Interviewer: The target is a bacterial transposase IS111A/IS1328/IS1533 N-terminal domain-containing protein, possibly just one domain of it: MEPQEINVGIDTGSKQLDIFVRPTGQFFSVTNDKNGIKHDIKRLQPLKPKRVLIESTERLELEFVCAAHKAELPIIVCNIIPN

The starting binder is a nanobody, numbered sequentially rather than by an antibody scheme: EVQLVESGGGLVQPGGSLRLSCAASGRTLSDLYMAWYRQAPGKGRELVAGIFSSGRTGYADSVKGRFTISRDNAKNTLYLQMNSLRPEDTAVYYCAAQDPDRVIVVFNDPNDFAYWGQGTLVTVSS

Backbone model:
């Protein structure tokens, strides 16, 4: 079978980022700062995700988005309520 | 310094429901990353459900849609509502907590949790 498609969703808070990985069911949290974002990216890169979705949240997401882009993760920023 | 005490386990028929409770003392639950784990005979502990300090939840694929993790901060209690129970859900269920001051908390890694309850047995059998 082909390797399954990995999709990552990130929920942004002022203190933390909450990360959900589909379909593996992995989930974890990192601090929303330089160190936490570094650990997040380090965990996500080997997964080679097809998409990394993060909602735009009062610019709290910007530091991660910039770092993810530099790390060549397929980051998608949205501000849409589900569906 | 944090003590976790589980309750609500028991014997139930397939398709039945149970609600597990985890009473915490020593710290306020709203400041903790918390999870339910389970351990079937002869197996390692596996994640069932987790709740982030933000209140957002995550579930193992095997229980998604059947189990619901929640917490009541006023009662300092974590819950696991277990519906549509199956024989493979038979296990000792553990409540676990970790301080959110950690840079990373991995819910799928039991070694990341500093506080554990003693467990409550759930048996699903006809």
């Amino acid at each position: 079978m082909e390797p399954q498609e990995i999709n990552v969703g990130i929920d942004t808070g002022s203190k933390q980022l909450d990360i959900f990985v589909r379909p593996t069911g992995q989930f974890f949290s990192v601090t929303n700062d330089k160190n936490g974002i570094k650990h997040d990216i380090k965990r996500l890169q080997p997964l080679k995700p097809k998409r990394v979705l993060i909602e735009s949240t009062e610019r709290l997401e910007l530091e991660f988005v910039c770092a993810a882009h530099k790390a060549e993760l397929p980051i998608i920023v949205c501000n849409i309520i589900p569906n | 310094e944090v003590q976790l005490v589980e309750s609500g386990g028991g014997l139930v028929q397939p398709g039945g429901s149970l609600r597990l409770s985890c009473a915490a003392s020593g710290r306020t639950l709203s400041d903790l990353y918390m999870a339910w784990y389970r351990q079937a005979p002869g197996k390692g502990r596996e994640l069932v459900a987790g709740i982030f300090s933000s209140g957002r939840t995550g579930y193992a694929d095997s229980v998604k849609g059947r189990f619901t993790i929640s917490r009541d901060n006023a009662k300092n209690t974590l819950y696991l509502q277990m519906n549509s129970l199956r024989p493979e859900d038979t296990a000792v269920y553990y409540c676990a907590a970790q301080d959110p001051d950690r840079v990373i908390v991995v819910f799928n890694d039991p070694n990341d949790f500093a506080y554990w309850g003693q467990g409550t047995l759930v048996t699903v059998s006809s």

Where does it sit?

Designer: Every structure and outcome here is a prediction, with no affinity measured. The nanobody's CDR3 runs along the target strand from F27 to T31, pairing backbone to backbone, and reaches a helix bearing N35, H39 and R43. CDR2 covers the neighbouring strand surface around target D11, D18 and F20.

Interviewer: What happens in the first step, N108→G?

Designer: N108, in CDR3, rests against target Q26 and hydrogen-bonds to the backbone of target F27. With glycine, predicted binding is reduced. The binder cannot be placed reliably, plausibly because it loses an anchoring side chain and gains flexibility.

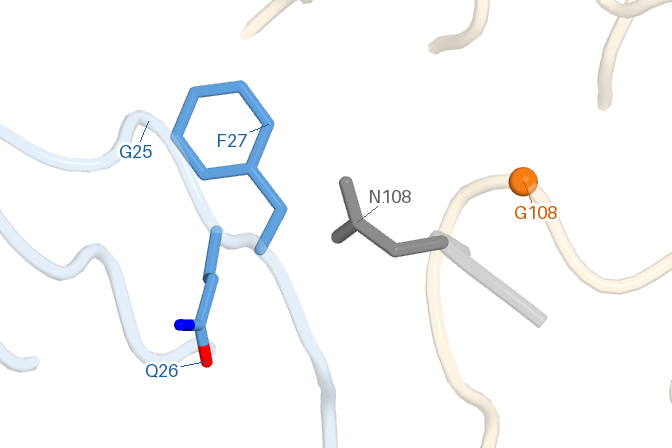
N108→G is shown beside target G25, Q26 and F27, with the old side chain gray, the new one orange and target residues blue. In every panel, a dashed line is a polar contact in that particular model; a bond that most other predictions lack is treated as absent in the text.

Interviewer: What about S54→P in CDR2?

Designer: S54 hydrogen-bonds to target D18. The modelled interface deteriorates, leaving no dependable pose. Proline has no donor to offer the aspartate and constrains the loop, and either could matter.

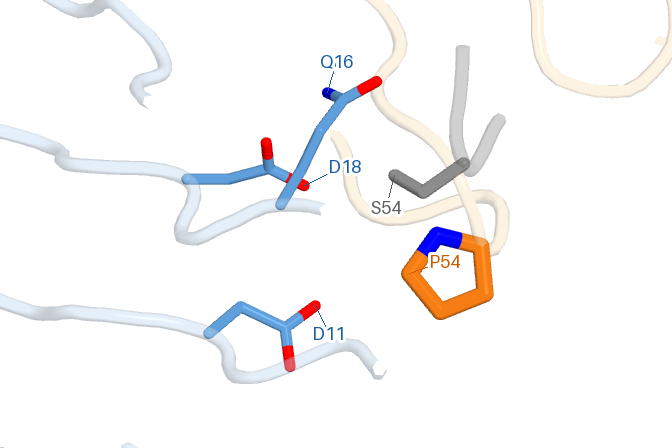
S54→P is shown with target D11, Q16 and D18.

Interviewer: And V103→P together with N108→Q?

Designer: V103, in CDR3, shares a backbone hydrogen bond with target T31 and touches the helix at N35 and H39, while N108 meets target Q26 and F27. The pair reduces predicted binding. The placement is uncertain, and neither mutation can be blamed alone.

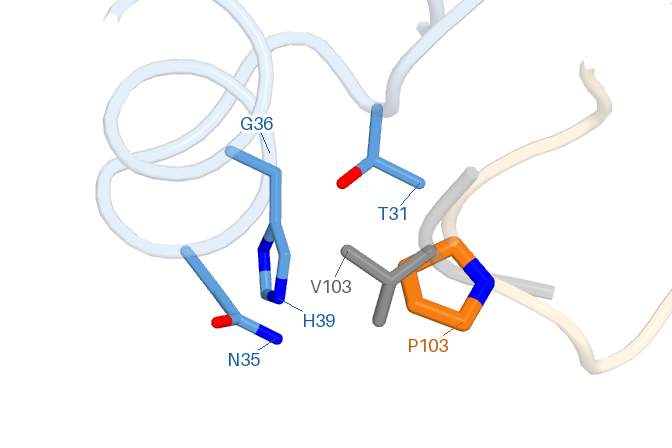
V103→P appears with target T31, N35, G36 and H39.

Interviewer: How does R102→F fare?

Designer: R102, also in CDR3, only grazes target T31. The modelled interface deteriorates, with no trustworthy pose to inspect. So faint a starting contact does not explain the loss.

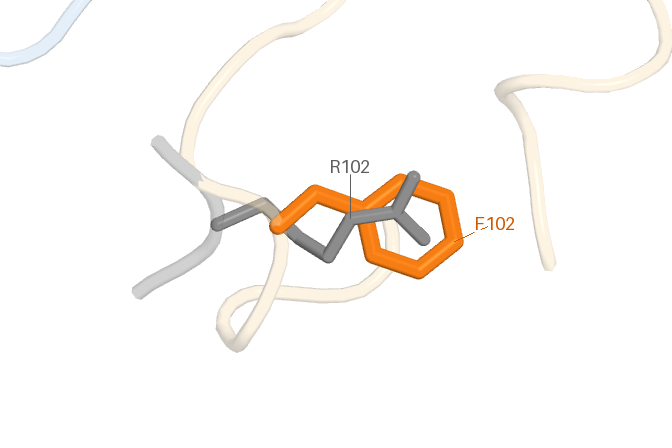
R102→F is shown with no target residue near enough to draw.

Interviewer: What does F52→I do?

Designer: F52, in CDR2, lies against target D18, F20, F27, F28 and S29. Predicted binding is reduced, and the binder's position becomes unclear. A smaller, branched side chain probably cannot cover this aromatic patch as a flat ring does. The starting sequence remains the working design.

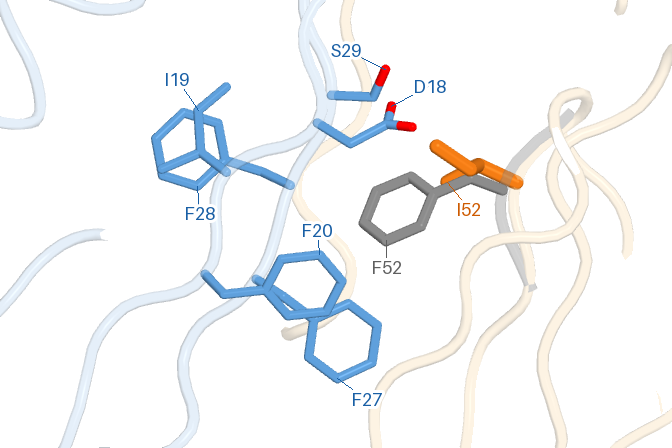
F52→I is laid onto the earlier design's pose, among target D18, F20, F27, F28 and S29.

Interviewer: What comes of R56→K with I104→L?

Designer: R56, in CDR2, forms a salt bridge with target D11 and touches target F20. I104, in CDR3, sits between the target's strand and helix, against F28, V30, H39 and R43. The modelled interface improves, and both mutations enter the working design. K56 keeps the salt bridge without the F20 contact, and L104 keeps all its partners but H39. Charge and hydrophobicity are preserved, perhaps with an easier fit, but the credit cannot be divided.

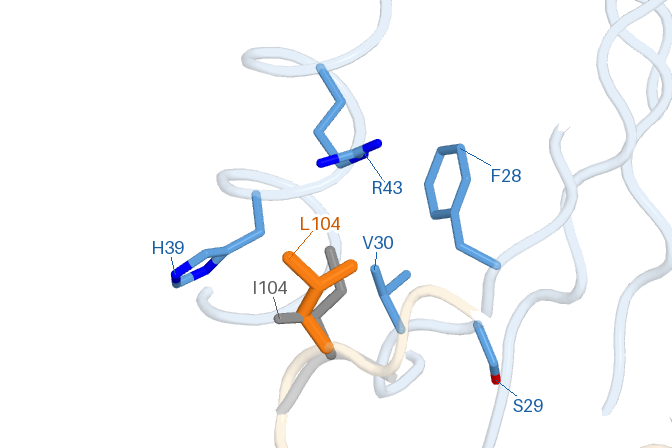
I104→L is shown with target F28, V30, H39 and R43.

Interviewer: From there, what about N108→M?

Designer: N108 now hydrogen-bonds to the target backbone at both G25 and F27. Predicted binding is greatly reduced, and no reliable pose emerges. Methionine lacks the amide that probably secures this stretch of backbone.

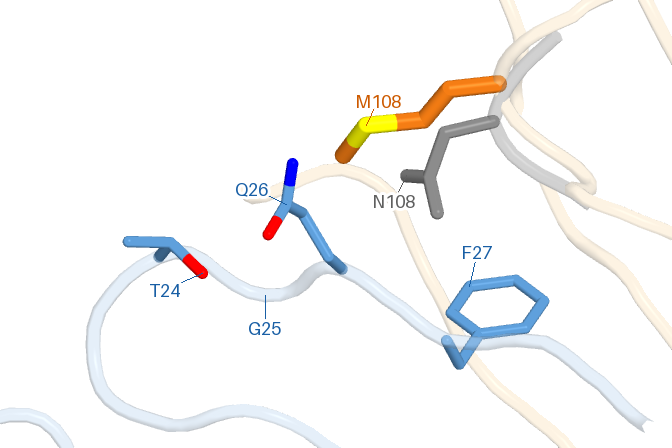
N108→M appears beside target T24, G25, Q26 and F27.

Interviewer: And N108→T?

Designer: The same asparagine bonds to target G25 and F27 are at stake. The modelled interface deteriorates sharply, again without a settled placement. Polarity alone seems insufficient, since threonine's short, branched side chain may not span both backbone groups.

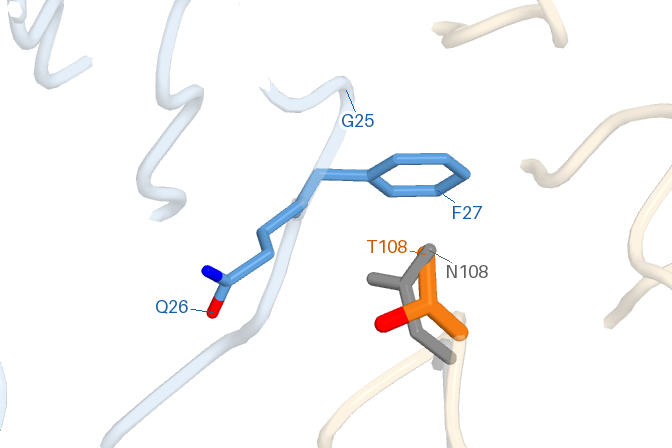
N108→T appears beside target G25, Q26 and F27.

Interviewer: And N108→Q by itself?

Designer: This too replaces the asparagine bridging target G25 and F27. Predicted binding is greatly improved, and Q108 joins the working design. It keeps both backbone bonds and also lies against target Q26 and F27, so the likely gain is the same amide on a longer arm. The earlier loss involving Q108 came with P103 and before K56 and L104, so context appears to matter.

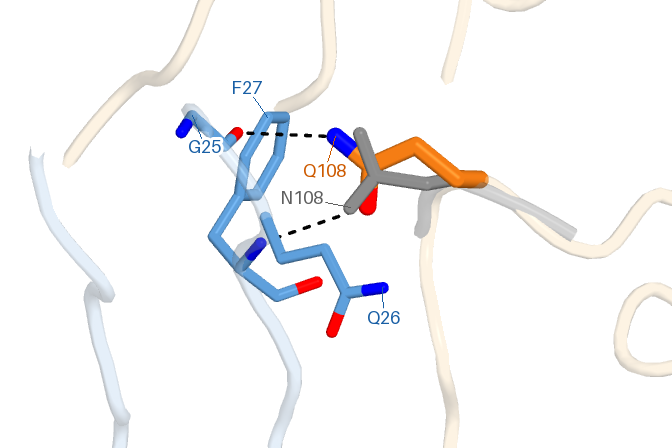
N108→Q appears beside target G25, Q26 and F27.

Interviewer: What happens with Y59→F?

Designer: Y59, in CDR2, just brushes target F27. Predicted binding is essentially unchanged, and tyrosine stays. Phenylalanine makes the same faint contact, suggesting that the hydroxyl contributes little.

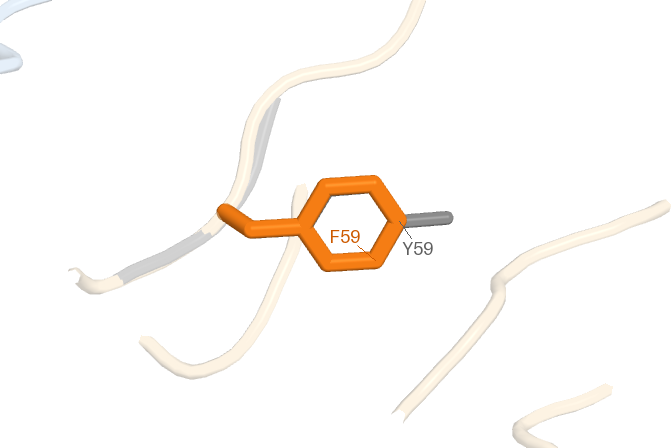
Y59→F is shown with no target residue close enough to include.

Interviewer: How about P100→I in CDR3?

Designer: The backbone of P100 hydrogen-bonds to target Q16. The modelled interface improves, so I100 is carried forward. Yet isoleucine only skims target T31, and binder K56 loses a contact with target F20 that it had regained. The contacts do not explain the gain, though lifting proline's constraint might help the loop settle.

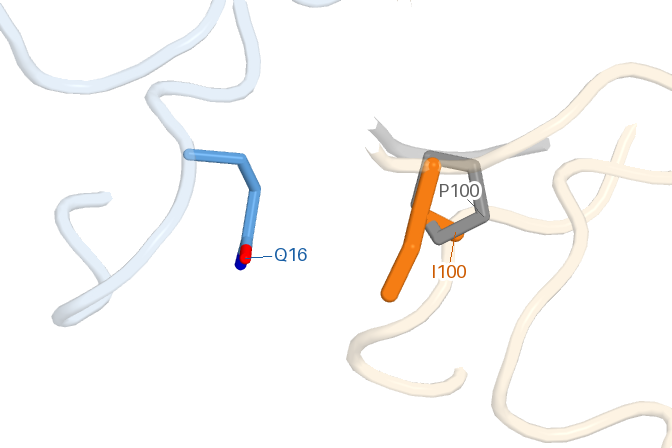
P100→I is shown with target Q16.

Interviewer: What does V103→P do on its own?

Designer: V103 still pairs with the backbone of target T31 and touches target N35 and H39. The modelled interface holds about level, and the working design keeps valine. Proline retains the backbone bond, presumably through its carbonyl, and the N35 contact, but lets go of H39. That contact seems dispensable here.

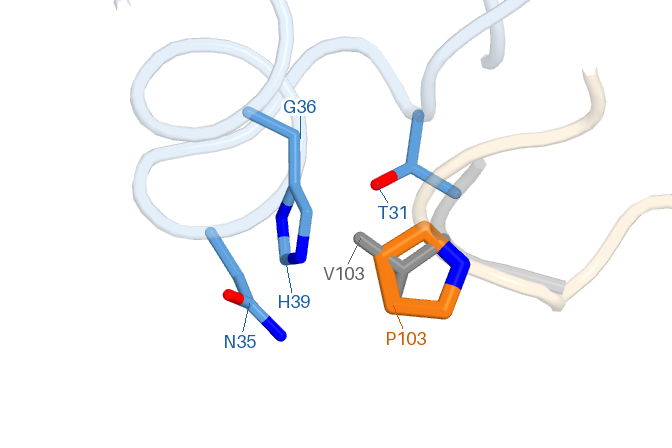
V103→P is shown near target T31, N35, G36 and H39.

Interviewer: And Y33→N, in CDR1?

Designer: Y33 leans on target S29 and hydrogen-bonds to it. Predicted binding is improved, and N33 is adopted. It bonds to both S29 and Q16 of the target. Binder S53 gains a hydrogen bond to that same glutamine, and binder I100 settles against it. Binder F107 also reaches target F28, while L104 loses target V30. The smaller polar residue probably lets the loops gather around Q16.

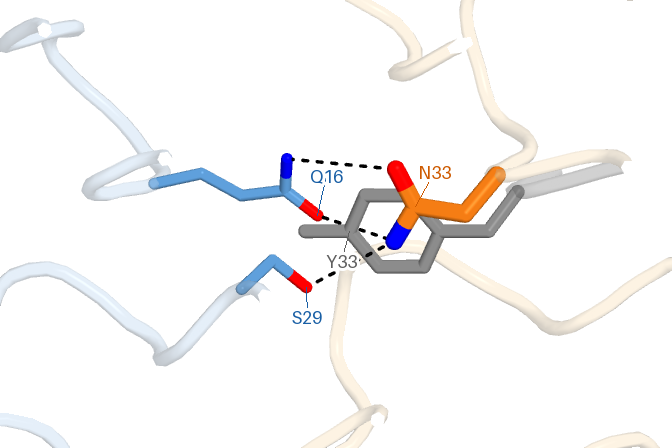
Y33→N is shown with target Q16 and S29.

Interviewer: What follows from N33→Q?

Designer: N33 links target Q16 and S29. Predicted binding stays about the same, so asparagine remains. Glutamine makes both hydrogen bonds, although binder F107 loses touch with target F28. Either amide apparently suits this polar spot.

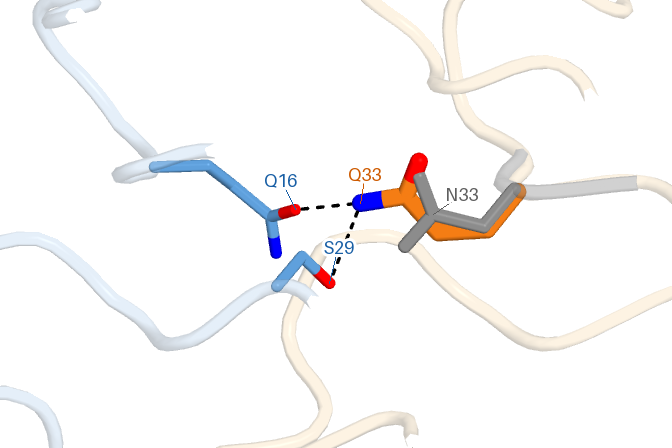
N33→Q is shown with target Q16 and S29.

Interviewer: How does G58→Y fare in CDR2?

Designer: G58 has only a glancing contact with target F27. The modelled interface deteriorates severely. Tyrosine lies against target F20, G25 and F27 and bonds to the G25 backbone, but binder V106 loses target Q26 and binder F107 loses target F28. The added bulk may unseat CDR3, costing more than its own contacts supply.

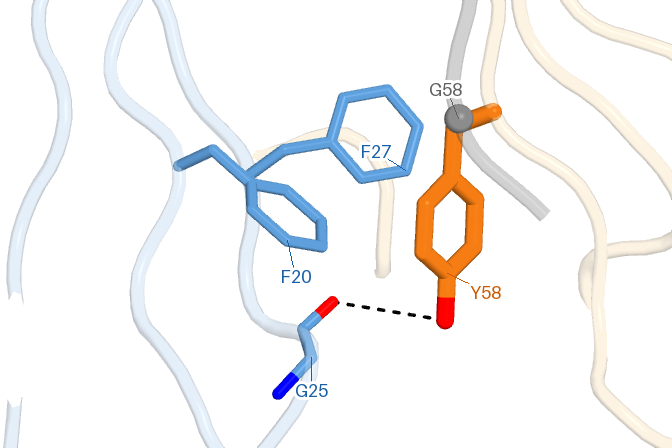
G58→Y appears among target F20, G25 and F27.

Interviewer: And next door, T57→W?

Designer: T57 scarcely reaches target F20. There is no real change in predicted binding, and threonine is retained. The backbone of W57 hydrogen-bonds to target N83, at the end of the chain, but the large ring seems to find nothing useful to cover.

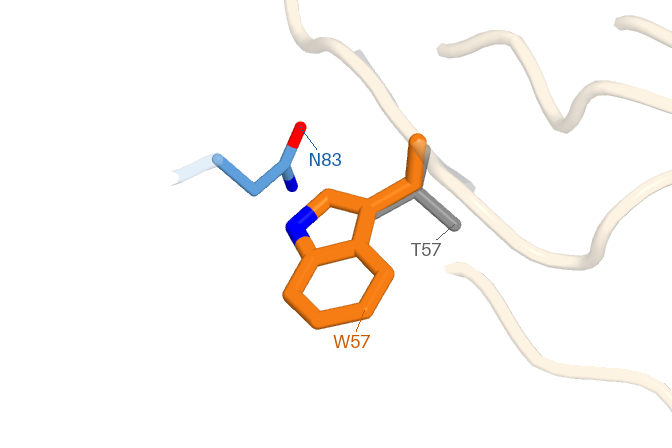
T57→W is shown with target N83.

Interviewer: What about V105→Y?

Designer: V105, in CDR3, pairs its backbone with that of target S29. Predicted binding is much reduced. The backbone bond survives and binder L104 regains target V30, but binder I100, V106 and F107 lose target Q16, Q26 and F28, respectively. A large ring here probably shifts the surrounding loop.

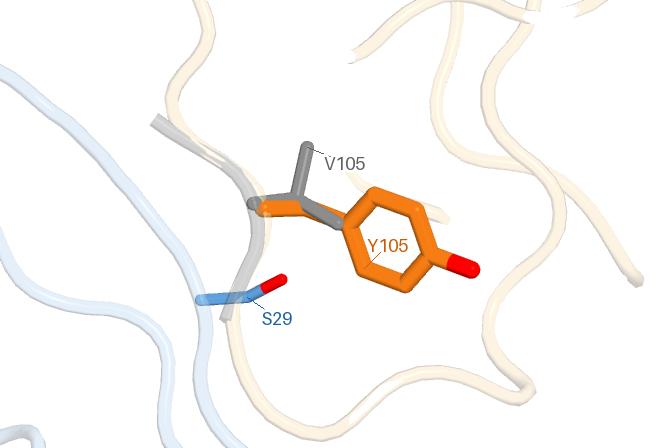
V105→Y is shown with target S29.

Interviewer: And V103→A?

Designer: Valine has its backbone bond to target T31 and its contacts with target N35 and H39. The modelled interface fares about the same, and valine stays. Alanine keeps only the backbone bond. Together with the proline result, this suggests that the main chain matters more here than the side chain.

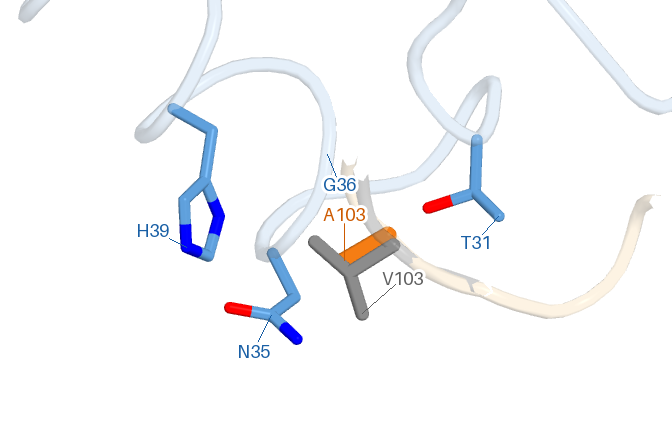
V103→A appears with target T31, N35, G36 and H39.

Interviewer: Which design is best overall?

Designer: The one carrying Y33→N, R56→K, P100→I, I104→L and N108→Q. Its predicted binding is greatly improved over the start, and its interface is modelled with confidence.

Its sequence is: EVQLVESGGGLVQPGGSLRLSCAASGRTLSDLNMAWYRQAPGKGRELVAGIFSSGKTGYADSVKGRFTISRDNAKNTLYLQMNSLRPEDTAVYYCAAQDIDRVLVVFQDPNDFAYWGQGTLVTVSS

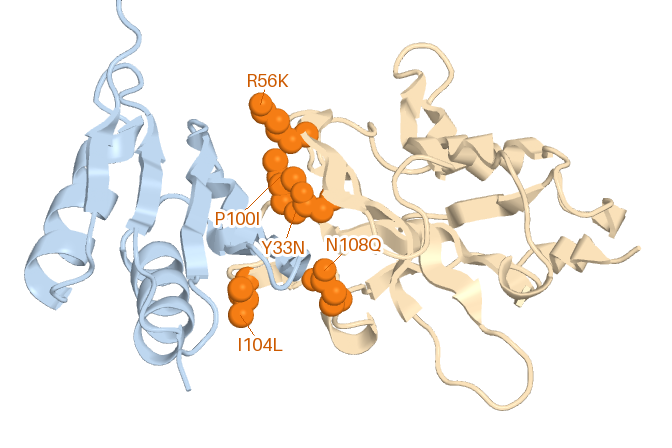
The whole final complex is shown with the target pale blue, the binder pale orange and the side chains that differ from the start as orange spheres.

Interviewer: So what does this target want from a binder?

Designer: The predictions favor a CDR3 that pairs with the target's strand, with binder positions 103, 105 and 107 bonding to the backbone of T31, S29 and F27. Hydrophobic side chains accompany that pairing: binder L104 against target F28 and R43, V106 against Q26 and F28, and F107 against F27 and F28. At 108 they favor an amide, preferably glutamine in this setting, to hold the target backbone at G25 and F27.

Beside that strand, the favored design keeps aromatic F52 over the target's phenylalanines, framework L47 against target F27, S54 bonded to target D18, and a positive charge at 56 facing target D11. An amide at 33 links target Q16 and S29, with binder S53 and I100 also meeting Q16.

The changes to avoid, by these predictions, are removing the amide at 108, putting proline at 54, trading the ring at 52 for isoleucine, placing phenylalanine at 102, and adding tyrosine's bulk at 58 or 105. Positions 57, 59 and 103 tolerate the single mutations tried, without gain. New contacts appear worthwhile only when CDR3 stays seated along the strand.